# Fitting a helical minibinder to an acidic surface of AE7

The site on protein AE7 from Arabidopsis thaliana is rich in glutamate and aspartate, interspersed with prolines, leucines and a few basic residues. Charged groups are well solvated, so a binder must repay the cost of displacing their water with suitable partners and a close fit.

Target sequence: MVSGLINENPIIYPKKERRLRTDTSITDELTPEPIDQLEIFDHIRDIKDPEHPNTLEDLRVVTEDSVEVDDENSYVRVTFTPTVEHCSMATVIGLCVRVKLLRSLPSRYKIDIRVAPGSHATEDALNKQLNDKERVAAALENPNLVEMVDECLPSEE

The starting design is an 86-residue minibinder with three helices: DRMRRFMIRMANRKIERAERVLRREAKRDPSPSKRKRELIERLGRVKNAMENLAEVIRRTDDPRPYYDKQIELFRRHFRIVRELRQ

A model of the two together, with the target as the first chain:
């Protein structure tokens, strides 16, 4: 195809009424609501991959099934799958997820970030690093690493 | 205190986003559906609540009891803005 001049696939906008007219009443905005799997996934799905012009959802680095939530015990686990076994940016991905969730969840929440079993060459070391408070804090003192994390996190537009 | 400044900055950014969204929806869709009207009204209430709580956080001696309340407002803001984009 030599055309850069013709949009042969016009944009088809979704109907405004696709959401069901549920009878959900508006709750008090300060009353805590349960945190579930979909809310967590919504926070992390739009994080940009550090090496591709795509989101973590686009690349299936995270899926809805990547998220385990136990709201009764205020616990969340996110298990992500790097696109290649030797992904050098796996630490950045894990930090992006952790930082996003730290900014999005109440202080009581325990956050557990893991790489999928068998998906990364240094799986055990990576999981230990991502869940060690001192290692995470030290990593986030590195301005180059913080800049990469900030570039991957979506704007609060 | 670093956490205090962070929470105030985040609230201000979300307040500004809420104002932009409310202006955009008023311009783009002057006769919104019942569902959309309810979301718009709720976003306005959440924005006002975030403003009030940010002021409390700014002037109180110990803001720590208020941080989780502000996070609950941020969660509402996030959900409403996403639903308005659909």
């Amino acid at each position: 195809m030599v055309s850069g001049l013709i949009n042969e696939n016009p944009i088809i906008y979704p109907k405004k009424e696709r959401r069901l007219r549920t009878d959900t009443s508006i709750t008090d905005e300060l009353t805590p609501e349960p945190i579930d799997q979909l809310e967590i996934f919504d926070h992390i799905r739009d994080i940009k991959d550090p090496e591709h012009p795509n989101t973590l959802e686009d690349l299936r680095v995270v899926t809805e099934d990547s998220v385990e939530v136990d709201d009764e015990n205020s616990y969340v686990r996110v298990t992500f799958t790097p696109t290649v076994e030797h992904c050098s940016m796996a630490t950045v991905i894990g930090l992006c997820v952790r930082v996003k969730l730290l900014r999005s969840l109440p202080s009581r929440y325990k956050i557990d970030i893991r790489v999928a079993p068998g998906s990364h060459a240094t799986e055990d070391a990576l999981n230990k690093q991502l869940n060690d408070k001192e290692r995470v804090a030290a990593a986030l003192e590195n301005p180059n690493l913080v800049e990469m994390v900030d570039e991957c996190l979506p704007s609060e537009e | 205190d670093r956490m205090r400044r962070f929470m105030i900055r985040m609230a201000n950014r979300k307040i500004e986003r809420a104002e932009r969204v409310l202006r955009r929806e008023a311009k783009r869709d002057p006769s919104p559906s019942k569902r959309k009207r309810e979301l718009i009204e709720r976003l306005g209430r959440v924005k006002n609540a975030m403003e009030n709580l940010a002021e409390v956080i700014r002037r109180t001696d110990d803001p720590r009891p208020y941080y989780d309340k502000q996070i609950e407002l941020f969660r509402r803001h996030f959900r409403i803005v996403r639903e308005l984009r659909q």

All structures here are computed models of the complex, and the binding outcomes are predictions drawn from them, not measurements. Each step makes substitutions in the current lead, the best binder up to that point.

## Step 1: R17H + R75Y + R76K

Binder Arg17, on helix 1, hydrogen-bonds to the backbone of the target's terminal Glu156 and Glu157. On helix 3, Arg75 bonds to the target backbone at Glu33 and Pro34, lies against Ile35 and pairs with Glu39. Arg76 forms salt bridges with target Glu29 and Glu33 and bonds to the Thr31 backbone.

Predicted binding is greatly reduced, and the binder cannot be placed reliably. Removing positive charge at positions 17 and 75 is a plausible cause, though the three effects cannot be separated.

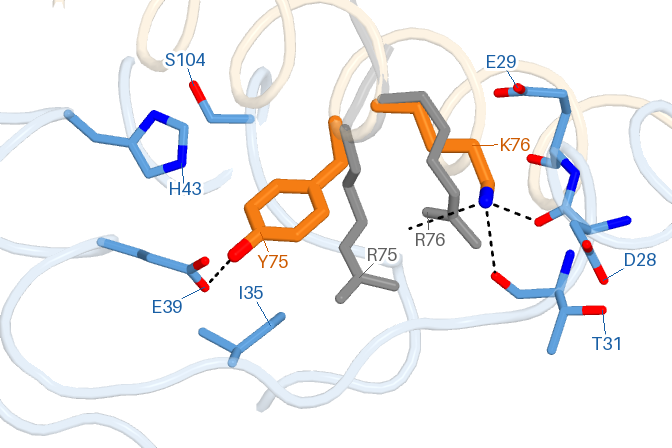
R76K and R75Y, with the old binder laid onto the new pose, show old side chains in gray, new ones in orange and target residues, including Glu29, Ile35 and Glu39, in blue. Dashes in these pictures mark polar contacts in a single prediction; the text follows the consensus of the predictions, so the two can differ.

## Step 2: L73R + F78N

On binder helix 3, Leu73 rests against target Leu30, and Phe78 against target Asp42 and His43.

The modelled interaction gets weaker. The binder shifts, leaving Arg73 without a steady partner and Asn78 just grazing target Glu157. Both substitutions exchange nonpolar packing for a polar group, so either could be responsible.

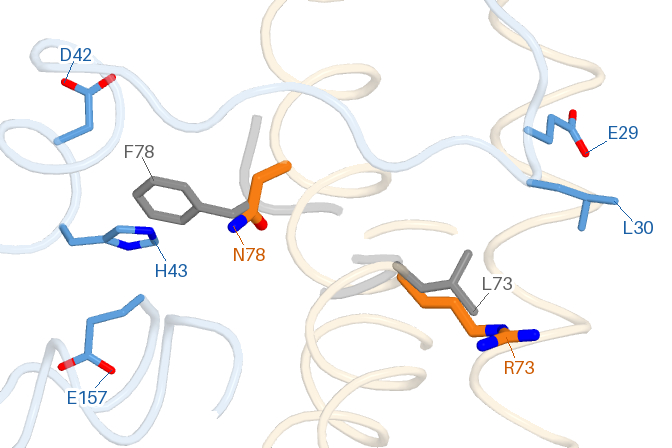
F78N and L73R appear with target Glu29, Leu30, Asp42, His43 and Glu157.

## Step 3: R13K + T60A + F78L

Neither Arg13 on binder helix 1 nor Thr60 in a loop holds a steady target contact, while Phe78 covers target Asp42 and His43.

Predicted binding is probably reduced. In a shifted pose, Lys13 brushes target Ser155, Ala60 stays clear, and Leu78 scarcely reaches target Glu156. The lost ring is the likeliest cause, but it is not isolated here.

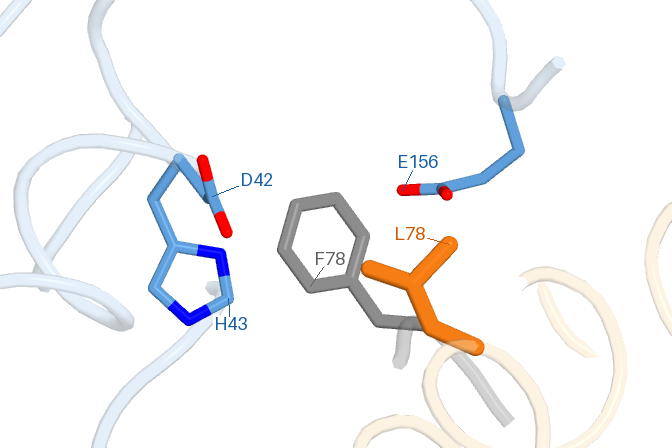
F78L is shown with target Asp42, His43 and Glu156.

## Step 4: F78L

This time only the binder's Phe78 changes, replacing the ring that lies on target Asp42 and His43.

Predicted binding is reduced. Leu78 makes only glancing contact with target His43 and Glu157, and as the binder shifts, its Ile71 leaves target Pro106. Hydrophobicity alone seems insufficient: branched leucine lacks the reach and flat face of phenylalanine.

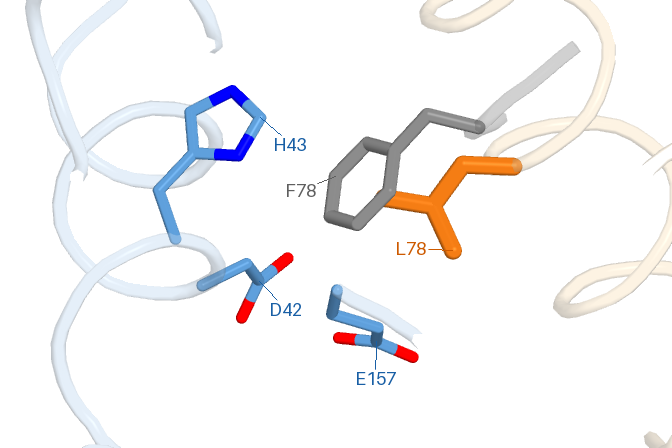
F78L is shown with target Asp42, His43 and Glu157.

## Step 5: D68M + R75G + E83K

All three positions lie on binder helix 3. Asp68 touches target Pro106 and hydrogen-bonds to Ser107, Arg75 engages target Glu39 and the stretch from Glu33 to Ile35, and Glu83 grazes target Arg19.

The modelled interaction becomes far weaker, with no dependable pose. Methionine cannot reproduce aspartate's hydrogen bonds, while glycine removes the arginine side chain and tends to destabilize helices. Either could explain much of the loss.

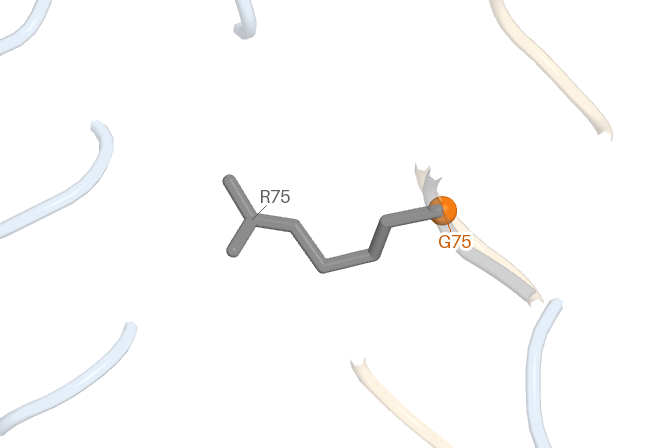
R75G is shown with the old binder laid onto the new pose and no target residue near enough to draw.

## Step 6: V46K + K69W

Val46 on binder helix 2 sits against target Glu29, and Lys69 on helix 3 lightly touches target Leu30.

Predicted binding is reduced. Lys46 forms a salt bridge with target Glu29, but binder Arg42 loses its own bridge to that residue as the pose shifts, and Trp69 finds no steady contact. The new ion pair may merely replace an existing one.

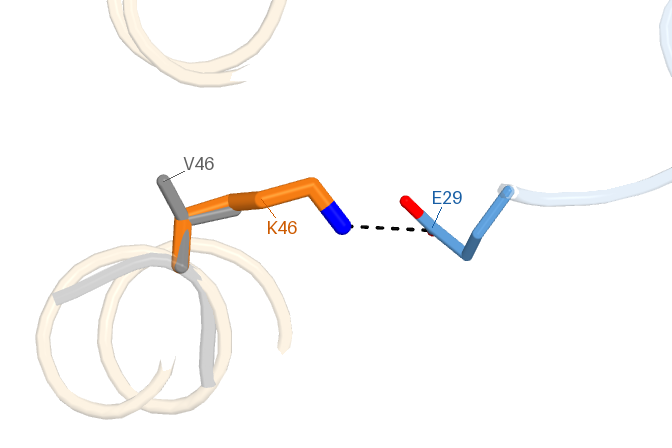
V46K appears beside target Glu29, with the old binder laid onto the new pose.

## Step 7: E72K

Glu72, on binder helix 3, lies against target Pro32 in an acidic loop. Lysine reverses its charge.

The result is a large reduction in predicted binding, and the starting design remains the current lead. No reliable pose emerges to explain why. Local fit, or charge balance within this arginine-rich helix, may matter more than attraction to the target's net charge.

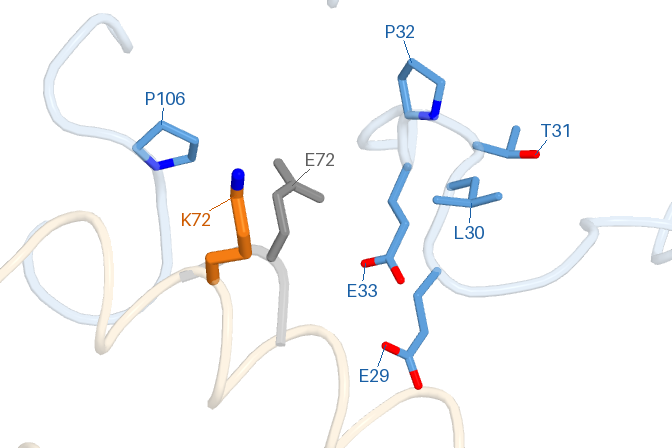
E72K is shown with the target's Glu29 to Glu33 segment and Pro106.

## Step 8: F6L

Phe6, on binder helix 1, leans against target Arg103.

Predicted binding is greatly improved, and this variant becomes the current lead. Leu6 only skims target Arg103, so the contacts do not explain the gain. Perhaps the smaller side chain lets the helices settle more comfortably.

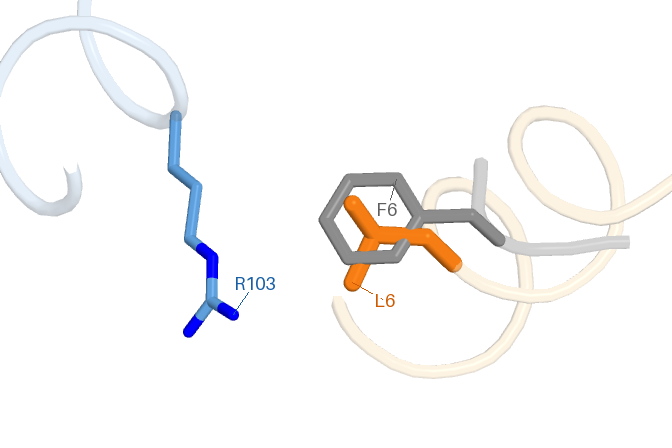
F6L appears next to target Arg103.

## Step 9: E72R + L73R + E83L

In the current lead, Glu72 touches target Pro32, Leu73 covers target Glu29 and Leu30, and Glu83 brushes target Arg18 and Arg21.

The modelled interaction gets much weaker, and the binder has no well-defined placement. This resembles the earlier losses with positive residues at 72 or 73, although no single substitution can be blamed.

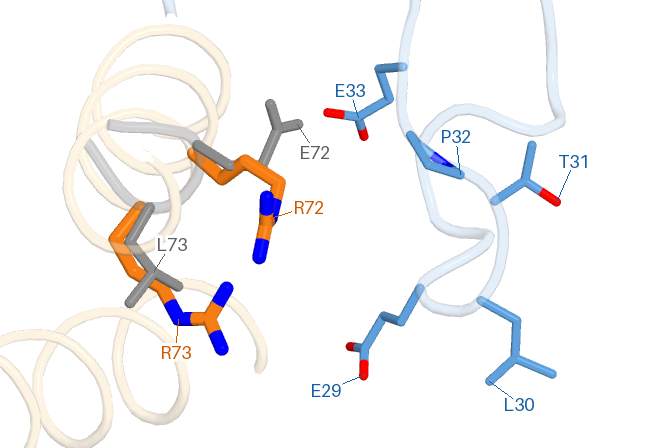
E72R and L73R are shown along target residues Glu29 to Glu33.

## Step 10: K69P + F78L

Binder Lys69 has marginal contact with target Leu30, while Phe78 rests on target Asp42 and His43.

Predicted binding is sharply reduced. The binder adopts a different pose, with Leu78 against target Glu157 and Pro69 lacking a steady partner. Proline has no backbone amide hydrogen and may distort helix 3, compounding the loss of the ring.

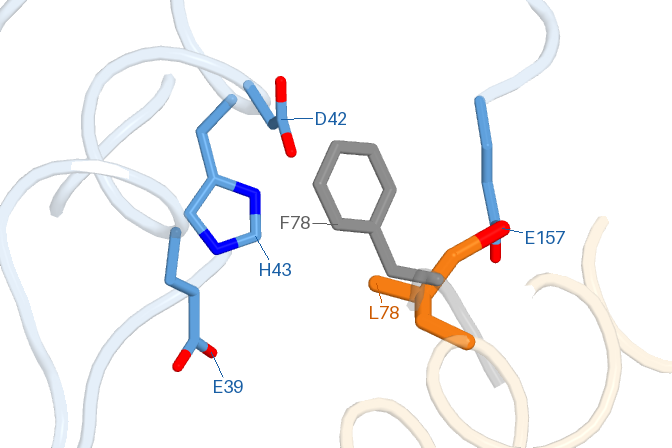
F78L is shown with target Glu39, Asp42, His43 and Glu157.

## Step 11: F78H

Histidine puts a smaller, polar aromatic ring where binder Phe78 meets target Asp42 and His43.

A far weaker modelled interaction follows. His78 keeps contact with target His43 and hydrogen-bonds to Glu156, but leaves Asp42. The pose shifts, and binder Lys14 loses its salt bridge to target Glu156. Together with leucine and asparagine, this suggests that the position needs a ring both broad and nonpolar.

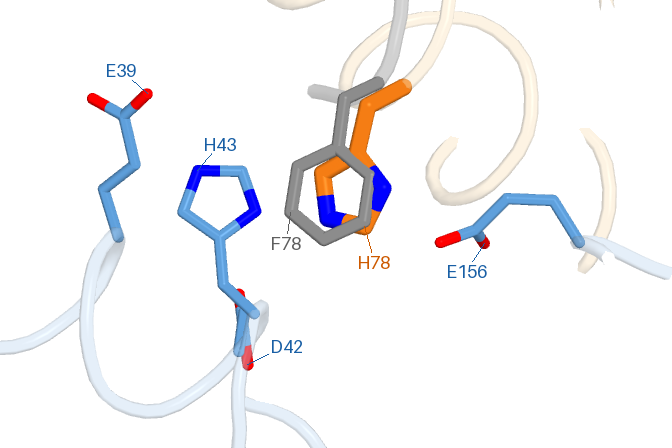
F78H is shown with target Glu39, Asp42, His43 and Glu156.

## Step 12: E83L

Near the end of binder helix 3, Glu83 only just reaches target Arg18 and Arg21.

Predicted binding is essentially unchanged, and the substitution is not kept. Leu83 has no steady contact, and a shift in pose trades some interactions for others. The position appears peripheral, which points to 72 and 73 as the source of the loss in step 9.

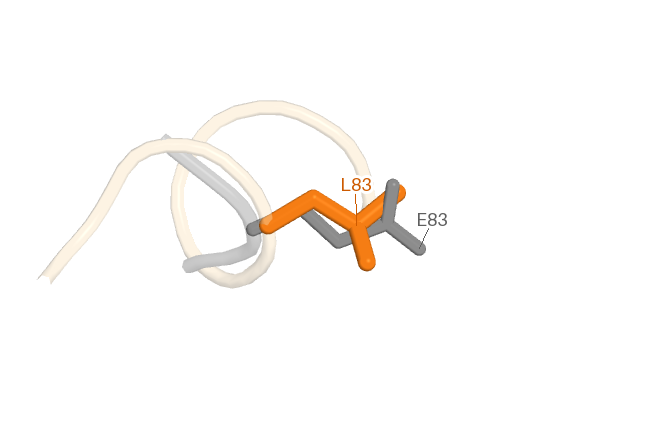
E83L is shown with the old binder laid onto the new pose and no target residue within drawing range.

## Step 13: R17L + A54Q + R76K

Binder Arg17 lies against target Glu156 and bonds to its backbone, while Ala54 on helix 2 has no steady contact. Arg76 bonds to the target backbone at Asp28, Glu29 and Thr31, lies along Glu29 and Glu33, and forms a salt bridge with the latter.

The modelled interaction gets stronger, and all three substitutions join F6L in the current lead. Leu17 rests on target Glu157, and Gln54 stays clear of the target. Lys76 loses the salt bridge but keeps the packing and backbone bonds, and binder Glu72 gains contact with target Thr31. A closer fit may be responsible, but no one substitution can take the credit.

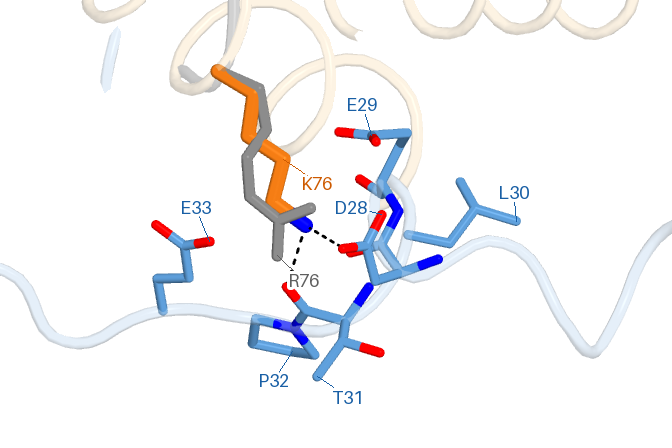
R76K appears with target residues Asp28 to Glu33.

## Step 14: K76R

Arginine returns where binder Lys76 bonds to the backbone of target Asp28, Glu29 and Thr31.

Predicted binding stays about the same, so lysine is retained. Arg76 keeps those bonds, adds one to target Thr27 and regains the bridge to Glu33, while binder Leu6 and Glu72 lose contacts. Either cation apparently suits these backbone carbonyls, suggesting that the previous gain owes more to position 17 or 54.

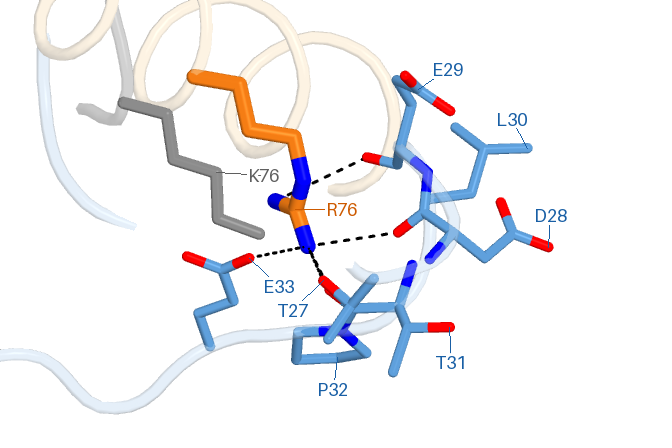
K76R appears with target residues Thr27 to Glu33.

## Step 15: L17Y + V46L

Binder Leu17 touches target Glu157, and Val46 touches target Glu29. Both replacements are larger.

Predicted binding is slightly improved, and both are carried forward. Tyr17 lies against target Glu156, Leu46 stays on target Glu29, and binder Lys14 and Arg82 gain polar contacts with target Glu157. The extra bulk may cover the glutamates' methylene groups better, although the two contributions are not separated.

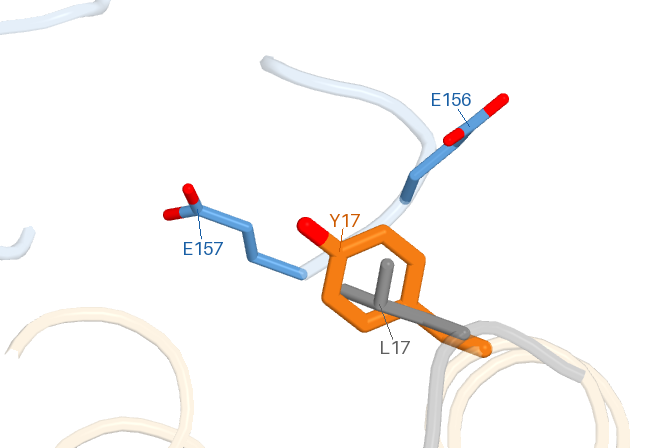
L17Y is shown with target Glu156 and Glu157.

## The design with F6L + R17Y + V46L + A54Q + R76K

The best design overall is: DRMRRLMIRMANRKIEYAERVLRREAKRDPSPSKRKRELIERLGRLKNAMENLQEVIRRTDDPRPYYDKQIELFRKHFRIVRELRQ

Its predicted binding is greatly improved over the start, and its interface is modelled with confidence.

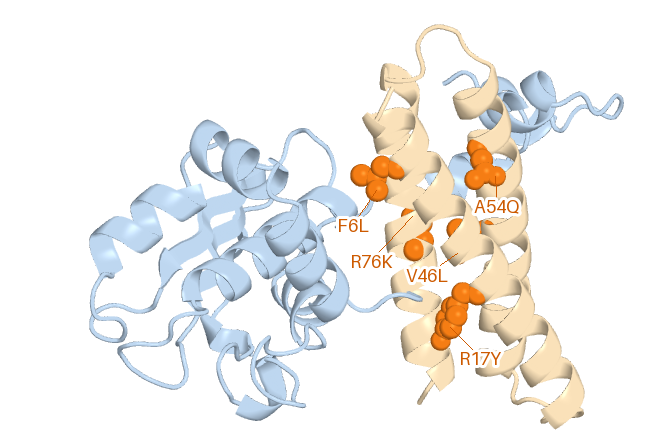
The final complex shows the target in pale blue, the binder in pale orange and the side chains that differ from the start as orange spheres.

## What AE7 wants from a binder

The predictions favor an interface carried by binder helix 3. Its Arg75, Arg79 and Arg82 meet target carboxylates at Glu33, Glu39, Asp42 and Asp46, while lysine or arginine at 76 donates hydrogen bonds to the target backbone. Binder Asp68 bonds to target Ser107, and binder Ile71, Leu73 and Phe78 supply nonpolar packing.

On the binder's other helices, leucine is strongly favored over phenylalanine at 6. Tyrosine at 17 and leucine at 46 suit the target's glutamates, though their support comes only from combined substitutions.

The models argue most directly against lysine at binder position 72 and smaller or more polar replacements for Phe78. Combined substitutions also caution against removing Arg75, charging position 73, or putting glycine or proline into helix 3. Even on this acidic surface, positive charge is favored only at particular positions, with the packing between them preserved.